# Reshaping an antibody interface against peptidase S24

The starting design is an antibody Fv modelled against peptidase S24 from Sphingomonas. None of these binders was made or assayed; structures and binding effects alike are predictions.

Target: MKTSVAATPDQVRETLRSLAKENRVPLAPLSRMVGRPSDYLSRFVRGERGDGLKANEQDLLAKFFRVDPRLFGARQEREP

Starting design: VH: QVQLQESGPGLVKPSQTLSLTCSFSGFSLSTDNFVIGWIRQPSGKGLEWLAYIDSDDEKVYNPSLKSRLTISKDTSKNQVSLKITSVTAADTAVYFCARVALLAYGYWGQGTLVTVSS VL: DIQMTQSTSSLSASVGDRVTITCRASQRIIRFLAWYQQKPGKAVKLLIYYASLLRSGVPSRFSGSGSGTDYTLTISSLQQEDFATYFCQQTLDVSFTFGQGTKLEIK

Numbering runs sequentially along each chain. Binder residues are marked HC (heavy chain) or LC (light chain), and unmarked residues are the target's.

The HC covers a target loop. HC N33 hydrogen-bonds to E57 and the V34 backbone, HC S55 bonds to the G35 backbone, and HC D56 forms a salt bridge with R36. HC D54, D56 and E58 surround P37, while HC L103 rests on M33 and F64. The LC lies across V25, P26, P29, R32 and F64.

## Trial 1

HC N33→V / LC D93→L / LC V94→Y is predicted to bind worse than the start. Its pose is uncertain, but valine cannot supply asparagine's side-chain hydrogen bonds, a plausible cost. The replaced LC residues only graze the target.

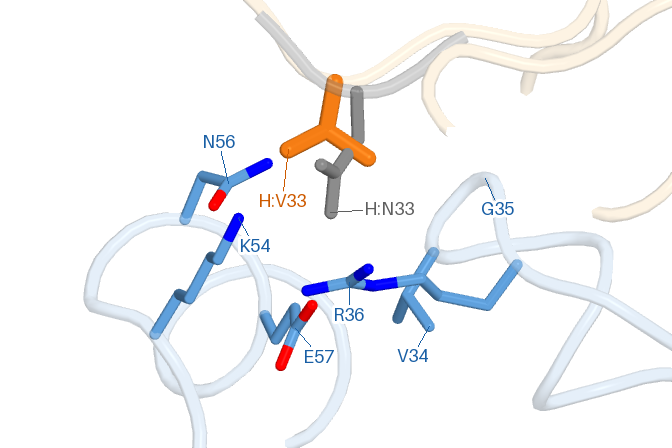
HC N33→V overlaid on the earlier pose near V34, G35 and E57, with the old side chain gray, the new orange and target residues blue. Each close-up shows one of several predicted models, with close polar atoms joined by dashes; the text follows the consensus of the predictions, so the two can differ.

## Trial 2

With HC F34→T / HC V35→A / LC F32→L, predicted affinity decreases. No reliable pose emerges. Smaller side chains may loosen the fit of HC V35 against G35, or of LC F32 against V25, P26 and P29.

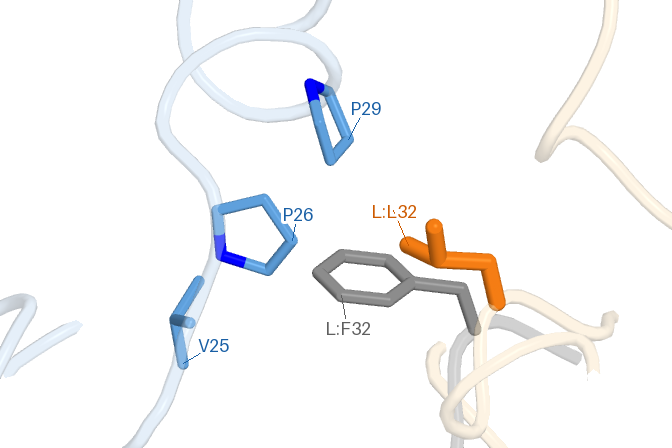
LC F32→L overlaid on the earlier pose beside V25, P26 and P29.

## Trial 3

HC D56→G / HC L103→V / LC L92→F is a poorer predicted binder. It cannot be placed reliably, though glycine forfeits the R36 salt bridge and valine has less reach toward M33 and F64.

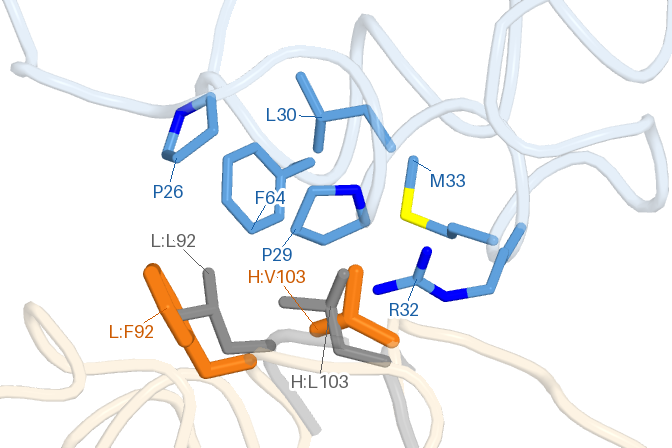
HC L103→V and LC L92→F with P29, R32, M33 and F64.

## Trial 4

LC I30→S is inferior by the score. Isoleucine lies against P26, so losing nonpolar surface may matter, but serine's placement is unresolved.

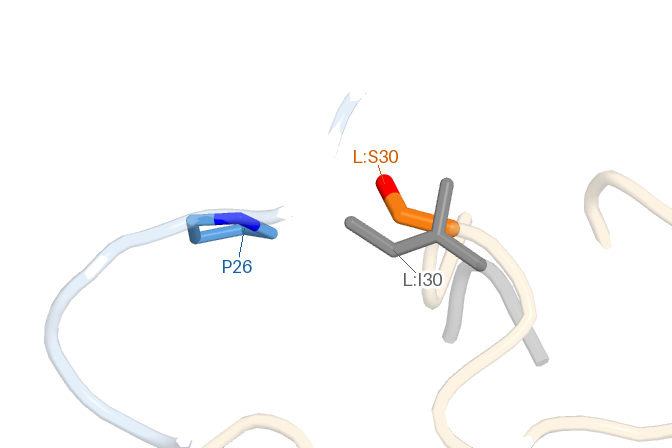
LC I30→S beside P26.

## Trial 5

HC V35→I is expected to be a weaker binder. Valine already meets G35, and an extra carbon might crowd the loop, although no dependable pose confirms this.

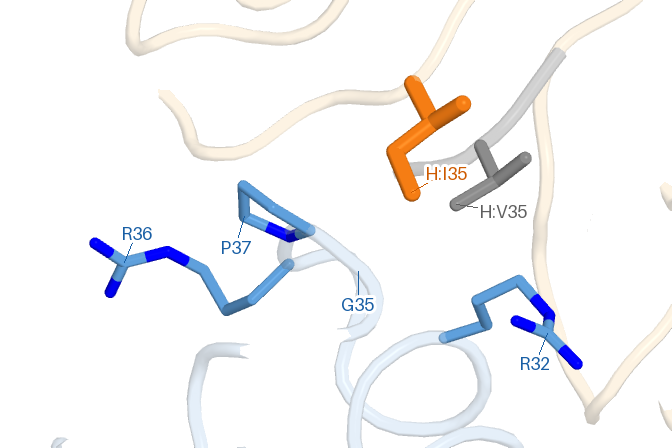
HC V35→I near R32, G35 and P37.

## Trial 6

Predicted affinity decreases with HC D56→W. The pose is unsettled, but a bulky neutral ring cannot replace the salt bridge to R36, suggesting that the charge matters.

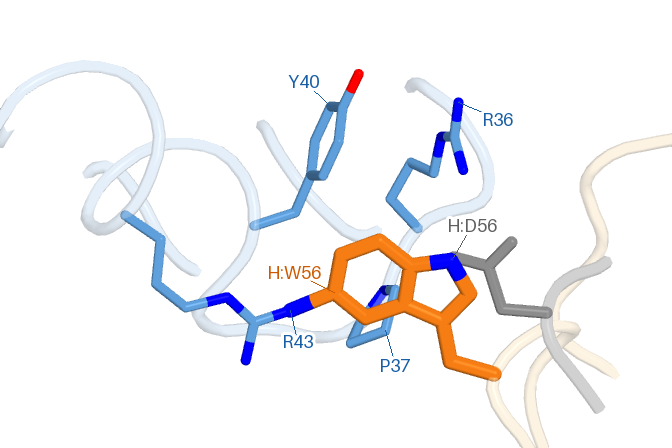
HC D56→W with R36, P37, Y40 and R43.

## Trial 7

LC F32→I is predicted to bind better and becomes the best design so far. Where the ring spans V25, P26 and P29, isoleucine rests on P29. Elsewhere, HC V35 loses its G35 packing, while the HC T31 and HC N33 backbones gain hydrogen bonds to N56. A compact hydrophobe may let the whole Fv settle differently.

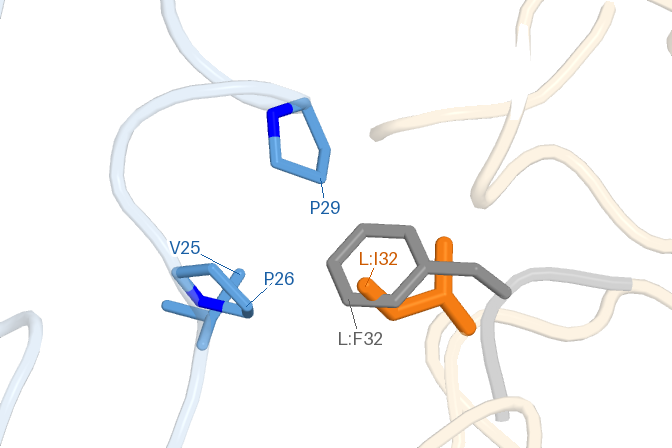
LC F32→I against V25, P26 and P29.

## Trial 8

Adding HC V100→I / LC I30→S increases predicted affinity, and both swaps are kept. Serine still meets P26, while HC I100 only brushes R32 and M33, giving up valine's closer M33 contact. HC V35 now packs against R32 and G35, and HC Y52 against R32, though the N56 hydrogen bonds disappear.

The same serine lowers predicted affinity in trial 4, so either its effect depends on its surroundings or the HC swap outweighs it.

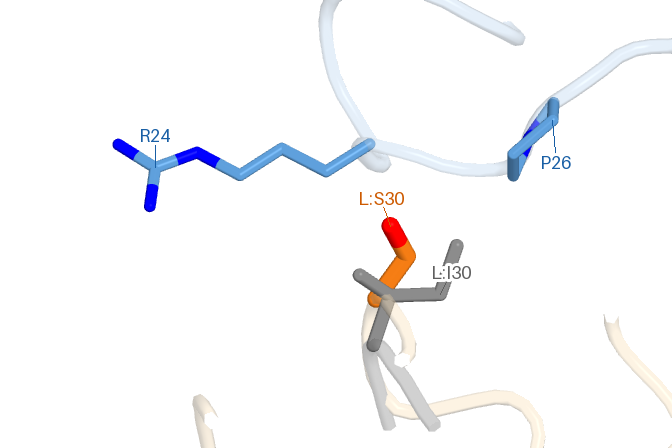
LC I30→S near R24 and P26.

## Trial 9

HC F34→S / LC Y50→R is inferior by the score to the trial 8 design. Like tyrosine, arginine hydrogen-bonds to N23 and touches V25 and F64, but its charge may suit that nonpolar pair less well. Both HC side chains merely skim G35, and HC Y52 loses its R32 packing.

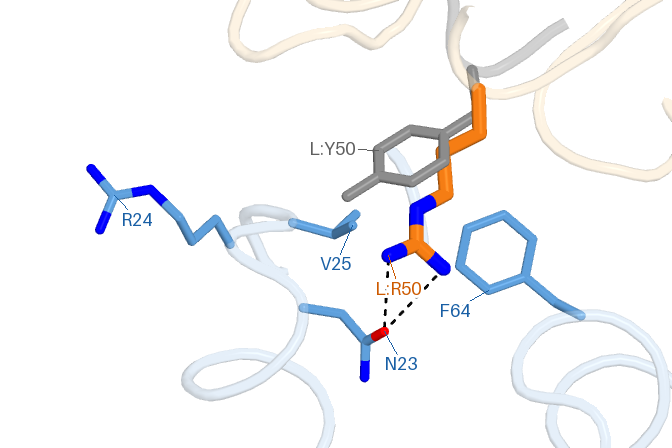
LC Y50→R among N23, V25 and F64.

## Trial 10

HC N33→V / HC D56→Y / HC L103→I is predicted to bind far worse. With no trustworthy pose, the cause stays open. The swaps remove two polar anchors and reshape a leucine that by now fits among P29, L30, M33 and F64.

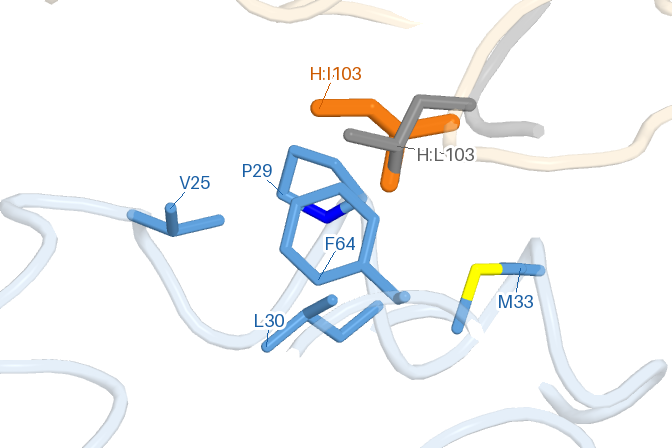
HC L103→I with P29, L30, M33 and F64.

## Trial 11

LC V94→T is a better predicted binder and is carried forward. Both side chains only graze R32 and S38, so contacts do not explain the gain. A hydroxyl may simply suit this polar edge better than a methyl.

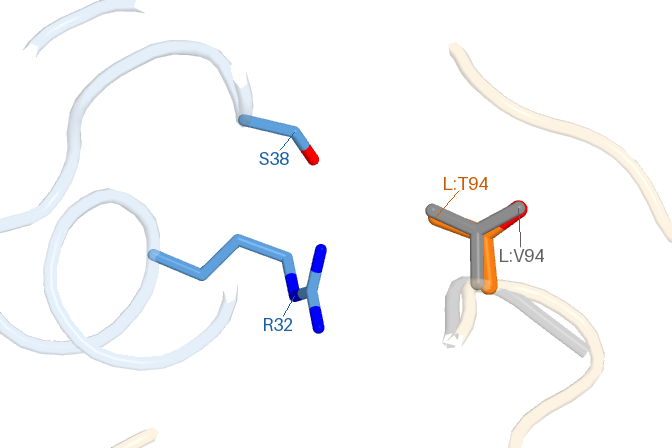
LC V94→T near R32 and S38.

## Trial 12

Predicted affinity decreases sharply with HC S55→M / HC D56→S / LC Y49→P. Methionine trades hydrogen bonds to G35 for packing against G35 and R36. Serine gives up the R36 salt bridge, and the framework proline loses tyrosine's F64 contact. Any of these could contribute.

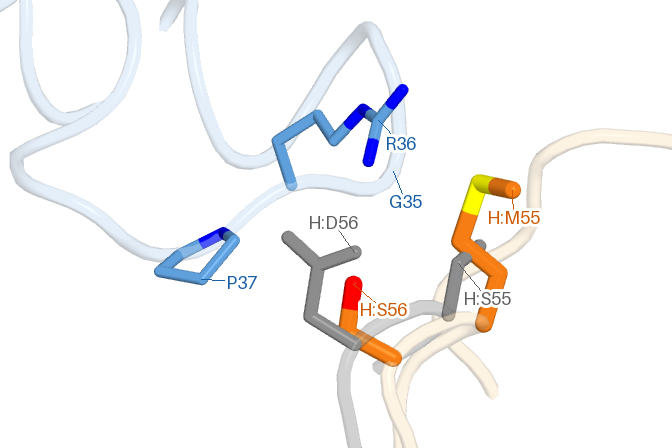
HC S55→M and HC D56→S along G35, R36 and P37.

## Trial 13

HC D32→S / HC I100→V / LC Y49→F is expected to be a much weaker binder. Serine loses a faint N56 contact, valine still brushes R32 and M33, and phenylalanine still meets F64. These small differences leave the large drop unexplained.

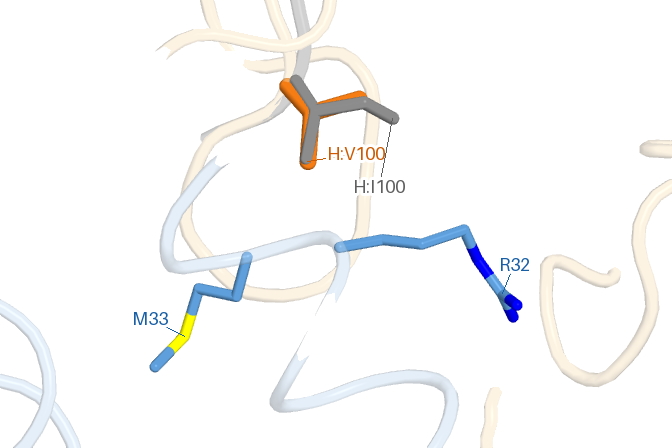
HC I100→V beside R32 and M33.

## Trial 14

HC D32→N / HC D56→H / HC E58→I is far inferior by the score. No credible pose is found. Three acidic groups vanish, including the partner of R36, which may weaken attraction to this arginine-bearing surface.

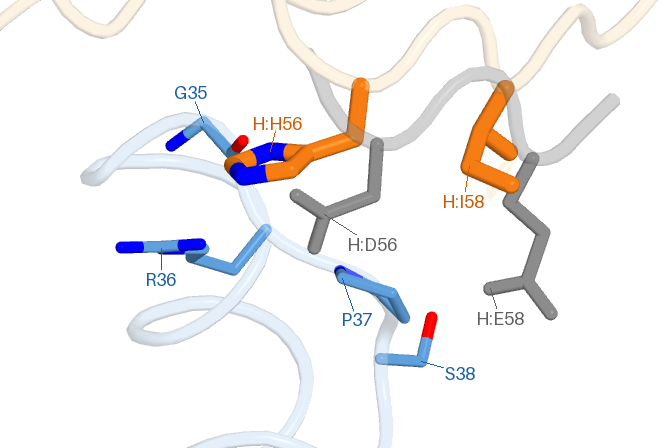
HC D56→H and HC E58→I near R36, P37 and S38.

## Trial 15

HC F34→Y / HC D54→T is predicted to bind worse. HC Y34 gains a backbone-to-backbone hydrogen bond with G35 as HC S55 loses one. Threonine only skims P37, where aspartate fits closely, possibly loosening the hold on the loop.

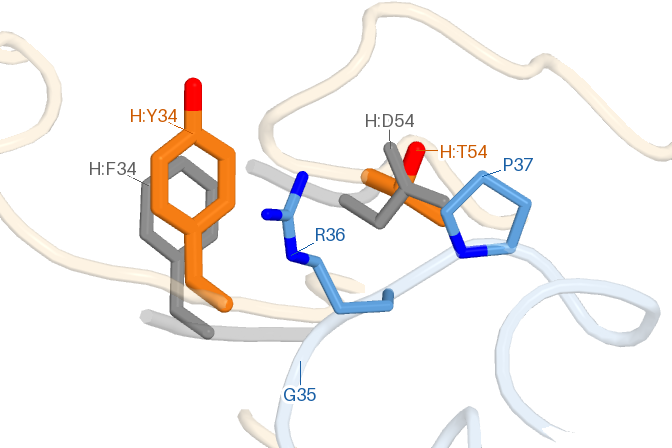
HC F34→Y and HC D54→T with G35, R36 and P37.

## Trial 16

HC D54→S alone gives a poorer predicted binder. Contact with P37 fades and HC S55 again loses its backbone bond, although HC E58 gains a hydrogen bond to the S38 backbone. Aspartate may both cover P37 and help shape its own loop.

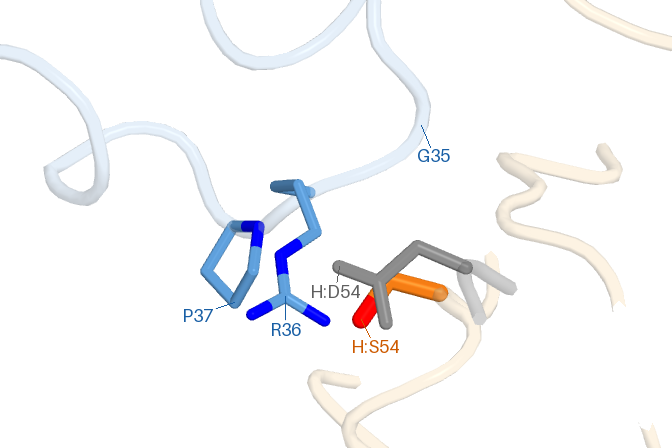
HC D54→S beside G35, R36 and P37.

## Trial 17

With HC D54→T / LC S52→R / LC T94→V, predicted affinity decreases greatly. The P37 packing and the HC S55 backbone bond go once more. LC R52, like the serine it replaces, makes no lasting contact. LC V94 meets R32 but undoes the favorable swap of trial 11, so the costs may add up.

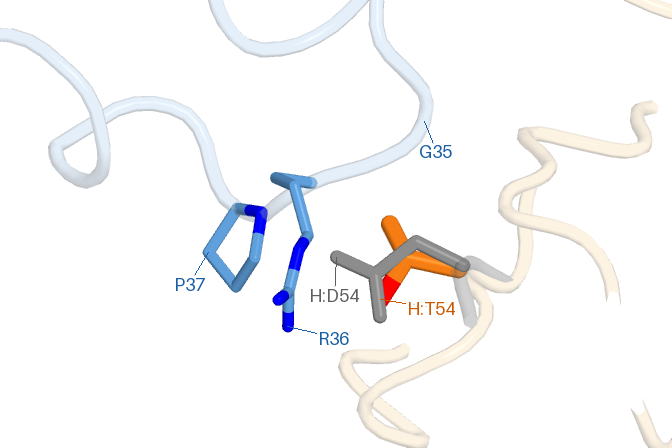
HC D54→T near G35, R36 and P37.

## Trial 18

HC L102→N / LC T91→D / LC S95→P is superior by the score to the trial 11 design, and all three swaps stay. Their own contacts are unchanged: HC N102 grazes M33, LC D91 keeps a backbone hydrogen bond to R32, and LC P95 has no stable contact.

Nearby, HC I100 gains packing against R32 and LC L92 against P29. Aspartate may complement the charge of R32, and proline may stiffen its loop, but no swap is isolated. The HC S55 backbone bond is lost here too, so it appears dispensable.

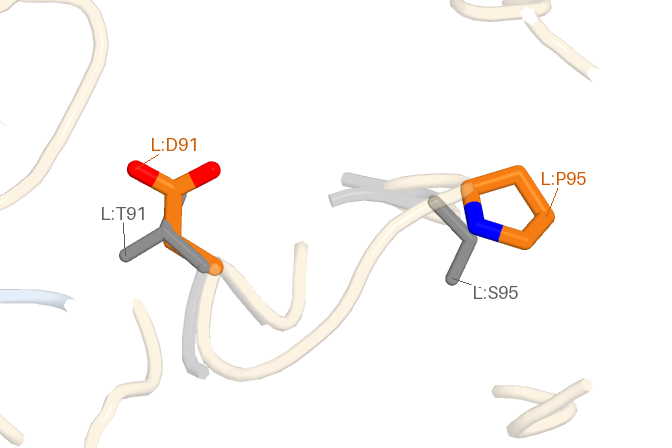
LC T91→D and LC S95→P, with no target residue close enough to draw.

## The final design

The trial 18 design is the best overall, with a confidently modelled interface and far better predicted binding than the start. It carries HC V100→I / HC L102→N / LC I30→S / LC F32→I / LC T91→D / LC V94→T / LC S95→P.

Final design: VH: QVQLQESGPGLVKPSQTLSLTCSFSGFSLSTDNFVIGWIRQPSGKGLEWLAYIDSDDEKVYNPSLKSRLTISKDTSKNQVSLKITSVTAADTAVYFCARIANLAYGYWGQGTLVTVSS VL: DIQMTQSTSSLSASVGDRVTITCRASQRISRILAWYQQKPGKAVKLLIYYASLLRSGVPSRFSGSGSGTDYTLTISSLQQEDFATYFCQQDLDTPFTFGQGTKLEIK

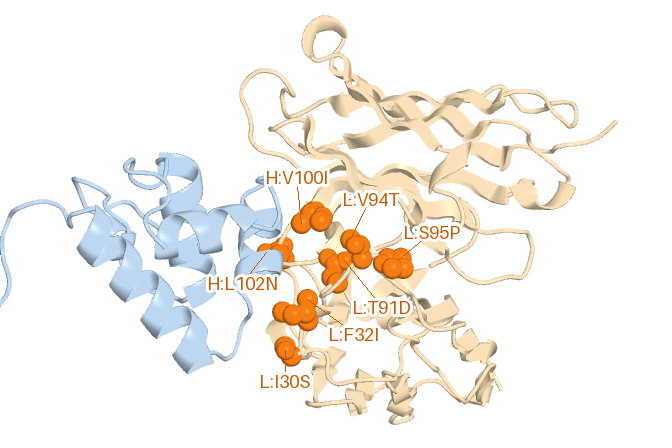
The final complex, with the target pale blue, the binder pale orange and changed side chains as orange spheres.

## What this target wants

Around G35, R36 and P37, the predictions favor short polar and acidic side chains. Single swaps support HC D56 for the R36 salt bridge and HC D54 against P37. Evidence for the hydrogen-bonding HC N33 and HC S55 comes from combined swaps.

On the nonpolar patch, they favor compact LC I32 against P26 and P29, aliphatic HC L103 against M33 and F64, and aromatic LC Y50 against V25 and F64. R32 ends up enclosed by HC V35, HC Y52, HC I100 and LC F96, with backbone hydrogen bonds from LC D91 and LC L92 and polar LC T94 at the edge.

The predictions argue against removing the acids at HC 54 and 56 or enlarging HC V35, and, less certainly, against putting β-branched residues at HC 33 or 103. Lightly contacting positions also deserve care, since predicted affinity can shift considerably while the contacts hardly change.